The target is a DUF1871 domain-containing protein from Burkholderiaceae, and the sequence shown may be one domain of it.

Target sequence: MKRAFIGLDLEVKKVLLKEWDPIGVGASPEADDEYNSYVQGISRMLREEKTVDELYSYLRWIEVEHIGLDGDELHTRTVAHRLMNLDKATR

Starting minibinder sequence: QQQSAKLSSSATERYYNKALKYYVEYRAKKGKGKSKKAITKQAKKILSKMSPAALKALYKRIKKLLKN

Structure prediction before any mutation:
Amino acid sequence: MKRAFIGLDLEVKKVLLKEWDPIGVGASPEADDEYNSYVQGISRMLREEKTVDELYSYLRWIEVEHIGLDGDELHTRTVAHRLMNLDKATR
Amino acid sequence: QQQSAKLSSSATERYYNKALKYYVEYRAKKGKGKSKKAITKQAKKILSKMSPAALKALYKRIKKLLKN
């Protein structure tokens, strides 16, 4: 059974794919779901009102420890702020 | 884990090998204190879980980063 993201989950998926995208898969339709495994955890963090620092740390862990890229600290912090702003529409 | 669960085709193997080569080169050039052996071991663990499309995207991204 295939589940489609809606609401906050859908908006989180869009930000991860279009704005964060540490691997660079955004233009590849075959990899549209590459970051789907992180979406629900991030949505939960937003609903639980985690701080932007906690969200930033999680994104950094994924890109540095899990994927093994250095990432861009400033860019990733910008993404964390973007995610925090999504919550206004679905709370 | 089943052998070659993530590497079921020759295209996947080609992208995996390209991504691995560039990943190790990138980390060795940028990393501090990590040996090439440690970098390679981590890379094999991470890359073996990626889709062929993600492996292709990763090696292209790292190739671009190496040129900067």

All structures and binding outcomes here are computed predictions rather than measurements.

## Mutant 1: S10A, L58Y, R61K

When S10A, L58Y and R61K are applied to the starting binder, contact with the target is predicted to strengthen. In binder helix 3, Leu58 rests against target Leu69. Tyr58 keeps that contact, reaches target Ile23 and Ile67, and hydrogen bonds to the backbone of the latter. Tyrosine suits such a site, offering a ring to nonpolar side chains and a hydroxyl to the main chain.

Binder Lys61 gives up the arginine's hydrogen bond to the backbone of target Pro22, but stays against target Ile23 and adds Leu69. Binder position 10 makes no lasting contact, and binder Arg27 stops packing against target Gly68. The tyrosine is a plausible source of the gain, though it is not tested alone. All three substitutions carry forward as the running best.

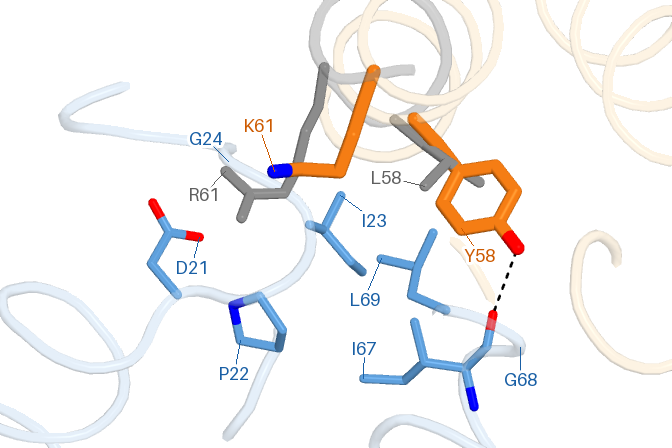
R61K and L58Y near target Pro22, Ile23, Ile67 and Leu69, with old side chains in gray, new ones in orange and target residues in blue. In every panel, a dashed line is a polar contact in that particular model; the discussion ignores those that don't recur across predictions.

## Mutant 2: I46N, A54I, Y58D

Between the running best and the I46N, A54I, Y58D mutant, the better predicted binder is the running best, by far. Beforehand, binder Ile46 in helix 2 and Tyr58 both cover target Ile67, while binder Ala54 in helix 3 fits against target Ile23 and Glu34. The mutant cannot be placed reliably, so its contacts are unknown. Polar or charged groups would probably be costly to bury on this nonpolar surface, and isoleucine may crowd the alanine's site.

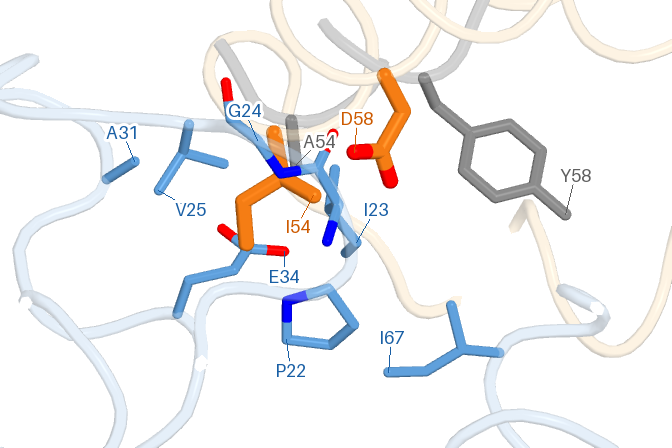
Y58D and A54I laid onto the earlier design's pose, near target Ile23, Glu34 and Ile67.

## Mutant 3: M50I, A53V, A54I

Introduced into the binder, M50I, A53V and A54I give a predicted affinity that is severely compromised. Binder Met50, in the loop before helix 3, lies against target Ile23, as does binder Ala54, while binder Ala53 only grazes target Ser28, Glu30 and Ala31. No dependable complex emerges for the mutant. Each new side chain branches close to the backbone, and together they may be hard to fit.

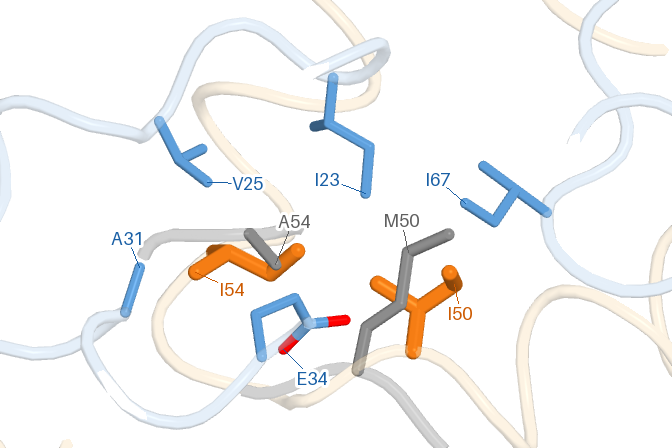
A54I and M50I beside target Ile23, Glu34 and Ile67.

## Mutant 4: M50F

When M50F is modeled, the complex with the target is stabilized. Phe50 in the binder loop retains methionine's contact with target Ile23 and extends to Ile67, suggesting that a broad, flat ring bridges these side chains well. Elsewhere, binder Arg27 gains a salt bridge to target Asp70, and binder Tyr58 a hydrogen bond to the backbone of target Gly68. As the only substitution, M50F earns the credit, and it joins the running best.

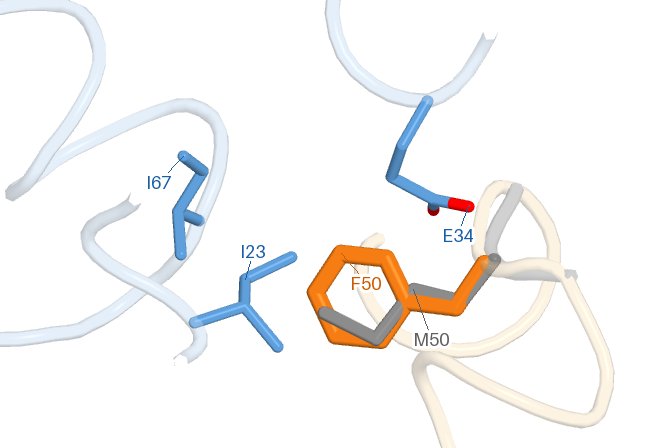
M50F with target Ile23, Glu34 and Ile67.

## Mutant 5: Q2N, A53I, A57I

If Q2N, A53I and A57I are engineered into this binder, the target is expected to find it a tighter partner. In binder helix 3, Ala57 meets target Val25, whereas the larger Ile57 also reaches target Ile23, plausibly burying more nonpolar surface. Binder Ile53 remains peripheral, and position 2 has no lasting contact.

Helix 1 changes partners too. Binder Tyr23 leaves target Gly68 and hydrogen bonds to the backbone of target His66. Binder Arg27 and Lys30 lose their salt bridges to target Asp70, and the arginine instead pairs with target Glu65 and bonds to the backbone of target Val64. The gain cannot be assigned to one substitution, and all three enter the running best.

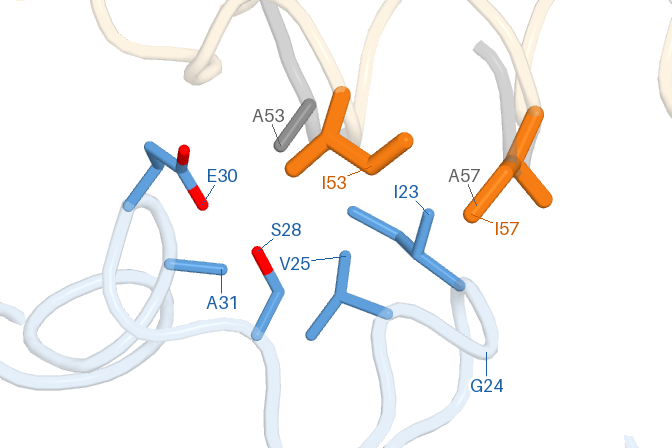
A57I and A53I near target Ile23, Val25, Ser28 and Ala31.

## Mutant 6: Q3N, A5S, K49G

Together, Q3N, A5S and K49G are predicted to be roughly binding-neutral. Near the binder's N terminus, position 3 has no steady partner and Ser5 just brushes target Glu30. At the end of binder helix 2, position 49 skims target Glu34 as either lysine or glycine. Such marginal contacts probably contribute little, and the substitutions are not kept.

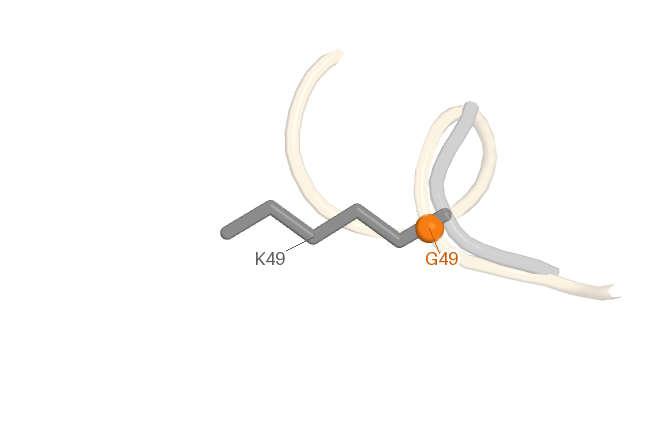
K49G, with no target residue close enough to draw.

## Mutant 7: K18L, Y23K, R27E

With K18L, Y23K and R27E applied to binder helix 1, the modeled association weakens greatly. The binder adopts a different pose, in which none of the new residues holds a target contact. Position 18 had none to lose, but binder Tyr23 and Arg27 had bonded to target Val64, Glu65 and His66. Reversing the charge at position 27 may turn attraction to target Glu65 into repulsion.

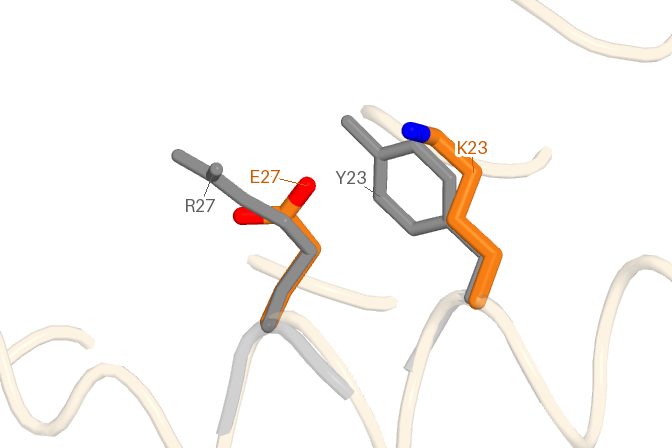
Y23K and R27E with the old binder laid onto the new pose, and no target residue near enough to draw.

## Mutant 8: K49E, A54G, I62Q

Of the running best and the K49E, A54G, I62Q mutant, the running best is computed to bind better. Gly54 lacks the methyl group that sat against target Ile23 and Glu34, leaving only glancing contact. Binder Glu49 loses the lysine's light touch on target Glu34, perhaps because like charges repel. In helix 3, binder Gln62 gains a hydrogen bond to the backbone of target Gly68. Binder Tyr23 and Tyr26 also gain packing, while Arg27 loses its bond to target Val64. New contacts alone do not guarantee a better design.

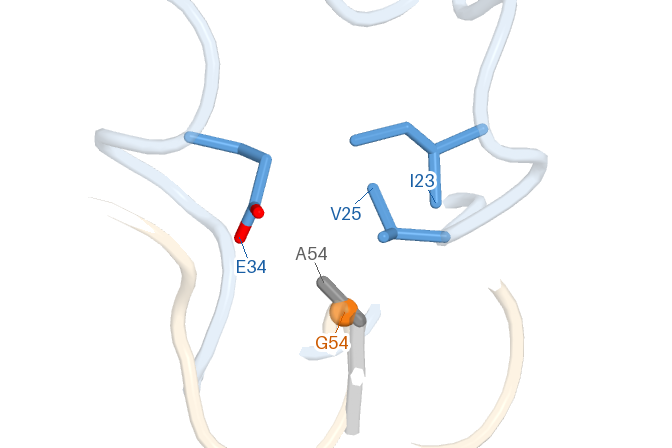
A54G beside target Ile23, Val25 and Glu34.

## Mutant 9: Y23R, F50D, I57M

Introducing Y23R, F50D and I57M leaves the predicted affinity far lower, with no trustworthy bound arrangement. The binder gives up the tyrosine that bonds to target His66, the ring spanning target Ile23 and Ile67, and the isoleucine against target Ile23 and Val25. Aspartate is a likely liability, since it would shed water at a nonpolar site without gaining a charged partner.

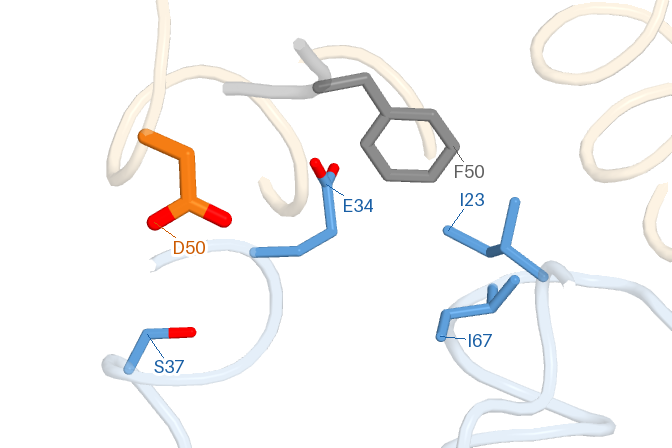
F50D laid onto the earlier design's pose, near target Ile23, Glu34, Ser37 and Ile67.

## Mutant 10: A54Y, Y58N, K61I

When A54Y, Y58N and K61I are modeled, the complex is strongly destabilized and its geometry becomes uncertain. Tyrosine may be too large for the alanine's place beside target Ile23 and Glu34, and asparagine too short and polar to cover target Ile67 and Leu69. An isoleucine side chain also cannot form the hydrogen bond that binder Lys61 makes to the backbone of target Ile23 in the running best.

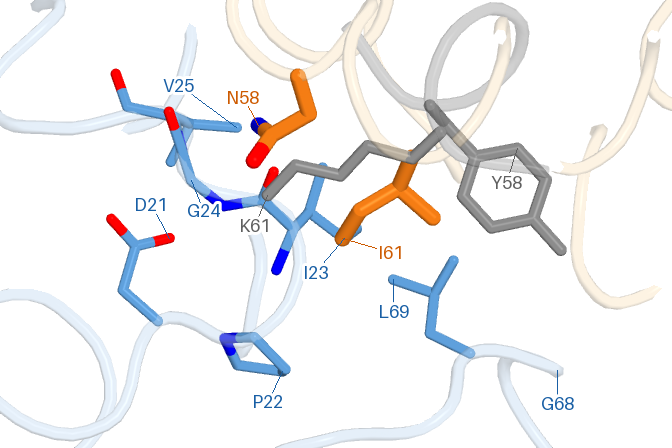
K61I and Y58N laid onto the earlier design's pose, near target Pro22, Ile23, Gly68 and Leu69.

## Mutant 11: L65Y

If L65Y is built into the binder, the target is predicted to find it a looser partner. Leu65, late in binder helix 3, lies against target Leu69 and Asp70. Tyrosine preserves both contacts and adds a hydrogen bond to the backbone of that aspartate. The contacts do not explain the loss, and leucine stays.

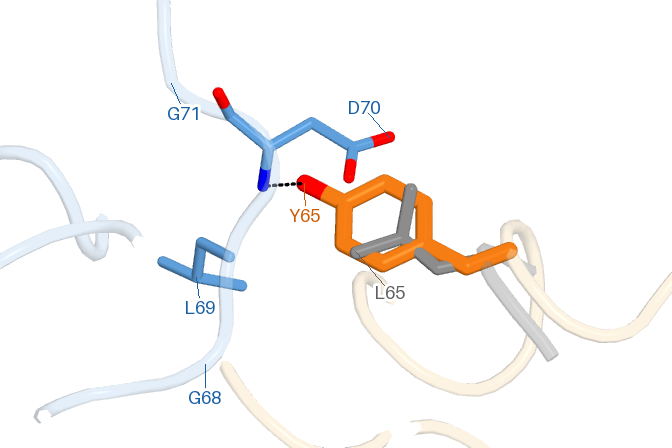
L65Y with target Gly68, Leu69, Asp70 and Gly71.

## Mutant 12: I57T, I62F, L65F

The combination of I57T, I62F and L65F is a large predicted loss for binding, and the binder finds no convincing placement. Threonine offers less nonpolar surface than isoleucine to target Ile23 and Val25. Binder Ile62 only skirts target Gly68 and Leu69, next to the site of binder Leu65, so rings at both positions might disturb how helix 3 sits on that target loop.

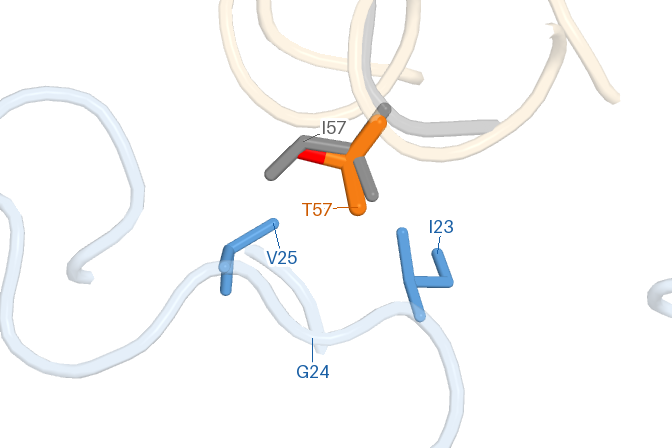
I57T beside target Ile23, Gly24 and Val25.

## Mutant 13: K45R

When K45R is applied, predicted binding persists essentially unchanged. Neither side chain at this position in binder helix 2 engages the target steadily, and the positive charge is preserved, which probably accounts for the indifference. The running best keeps Lys45.

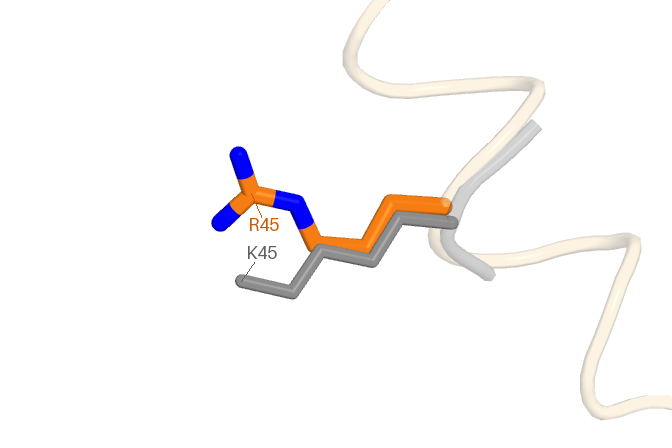
K45R, with no target residue within drawing distance.

## Mutant 14: S51M, Y58R, L65M

Comparing the S51M, Y58R, L65M mutant with the running best, the prediction heavily favors the running best. Binder Ser51, in the loop, hydrogen bonds to target Glu34 through both backbone and side chain, and methionine lacks the necessary hydroxyl. Arg58 would bring charge to target Ile67 and Leu69, and Met65 a more flexible chain to target Leu69 and Asp70. These explanations are tentative, because the mutant has no well-defined binding mode.

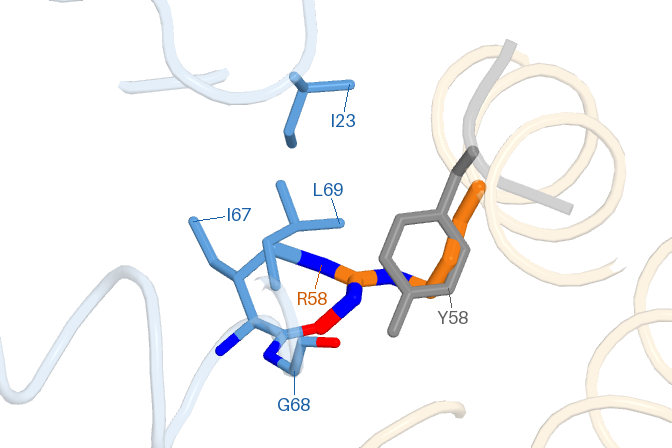
Y58R near target Ile23, Ile67, Gly68 and Leu69.

## Mutant 15: Y23F, R27Y, A54K

Placed in the binder, Y23F, R27Y and A54K give a sharply reduced computed affinity and no reliable complex. Phenylalanine lacks the hydroxyl that can bond to the backbone of target His66, and tyrosine cannot replace arginine's salt bridge to target Glu65. Lys54 could in principle pair with target Glu34, but may be too long for the alanine's space.

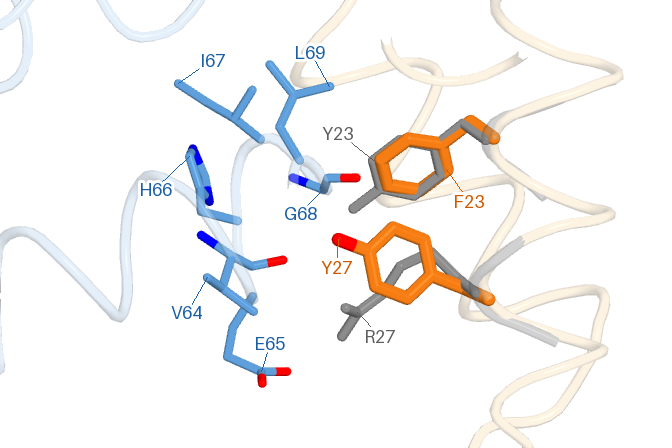
R27Y and Y23F laid onto the earlier design's pose, near target Val64, Glu65 and His66.

## Mutant 16: I57K, Y58L, N68Q

When I57K, Y58L and N68Q are modeled, the complex is much less stable. Binder Leu58 still meets target Leu69 but loses both the packing and the hydrogen bond to target Ile67, consistent with the reading of mutant 1. Binder Lys57 keeps target Ile23 while trading Val25 for Gly24. Binder Lys61 loses its bond to target Ile23, and binder Ile53 settles against target Ser28. The binder's terminal residue 68 has no steady contact, so the helix 3 substitutions are the likelier causes.

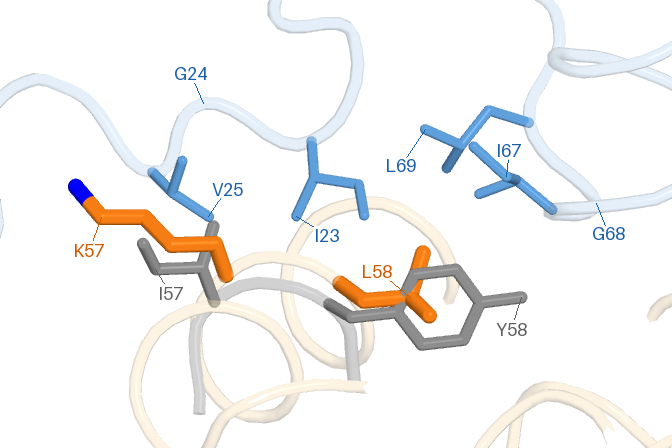
Y58L and I57K with target Ile23, Gly24, Val25, Ile67 and Leu69.

## Mutant 17: S51G, A54I, I62V

Engineering in S51G, A54I and I62V is expected to make the binder a far looser partner. Binder Gly51 loses serine's hydrogen bonds to target Glu34. Binder Ile54 still touches that glutamate but exchanges target Ile23 for Val25, and binder Val62 merely brushes target Leu69. Binder Tyr23 and Arg27 shift from target Val64, Glu65 and His66 to Gly68 and Asp70, while binder Ile46 picks up target Ile67. A lost polar anchor and extra bulk nearby may together reseat the binder.

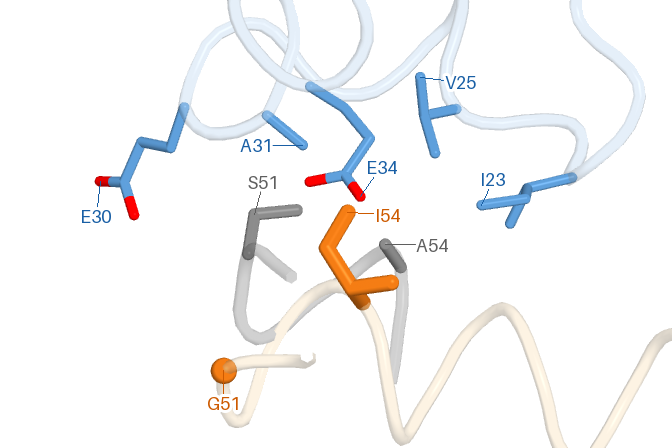
A54I and S51G near target Ile23, Val25 and Glu34.

## Mutant 18: I62L

I62L is a large loss for predicted binding. Binder Ile62 grazes target Gly68 and Leu69, and leucine grazes only the glycine, a difference too small to explain the result. Further away, binder Ala54 loses its packing and Lys61 its hydrogen bond with target Ile23. Binder Leu65 leaves target Asp70, which gains a salt bridge from binder Lys30. The exact shape of isoleucine may help position helix 3, and the substitution is not kept.

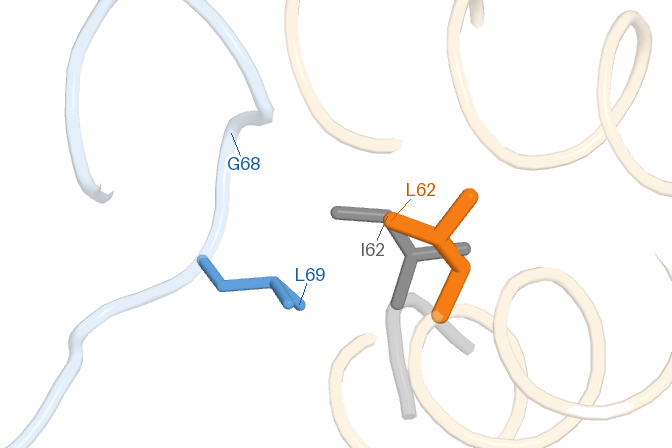
I62L beside target Gly68 and Leu69.

## What the target wants from a binder

The best design overall is mutant 5, which carries Q2N, S10A, M50F, A53I, A57I, L58Y and R61K. It is predicted to bind far better than the starting design, with a confidently modeled interface.

Final sequence: QNQSAKLSSAATERYYNKALKYYVEYRAKKGKGKSKKAITKQAKKILSKFSPIALKIYYKKIKKLLKN

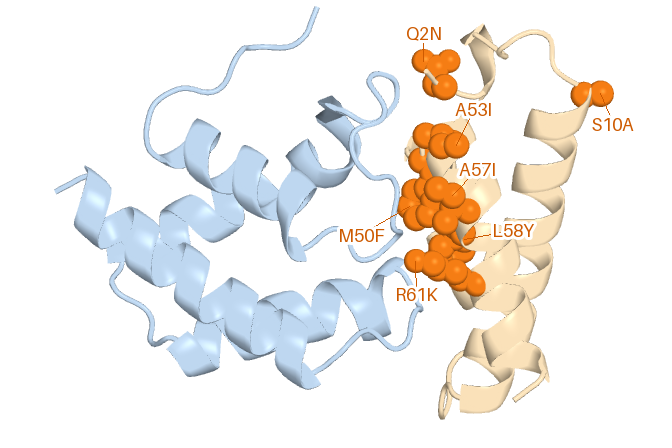
The whole final complex, with the target in pale blue, the binder in pale orange and side chains that differ from the start as orange spheres.

The predictions favor nonpolar cover for target Ile23, Val25, Ile67 and Leu69. The binder supplies it through aromatic Phe50 and Tyr58, aliphatic Ile57 and Leu65, a small Ala54 and the long chain of Lys61, with Tyr58 and Lys61 also bonding to the target backbone. Of the gains, only Phe50 is established by a single substitution.

Around this core, the favored contacts are mostly polar. Binder Ser51 bonds to target Glu34, binder Arg27 to target Val64 and Glu65, and binder Tyr26 to target Asp70. Binder Tyr23 bonds to target His66, against which binder Ile46 rests.

The predictions disfavor leucine at binder position 62 and tyrosine at 65. Less directly, since these come in combination, they argue against charged or small polar side chains at 50, 57 and 58, against enlarging or shrinking Ala54, and against removing the bonding groups at 23, 27 and 51. The modest changes tried near the N terminus and at position 45 appear to matter little.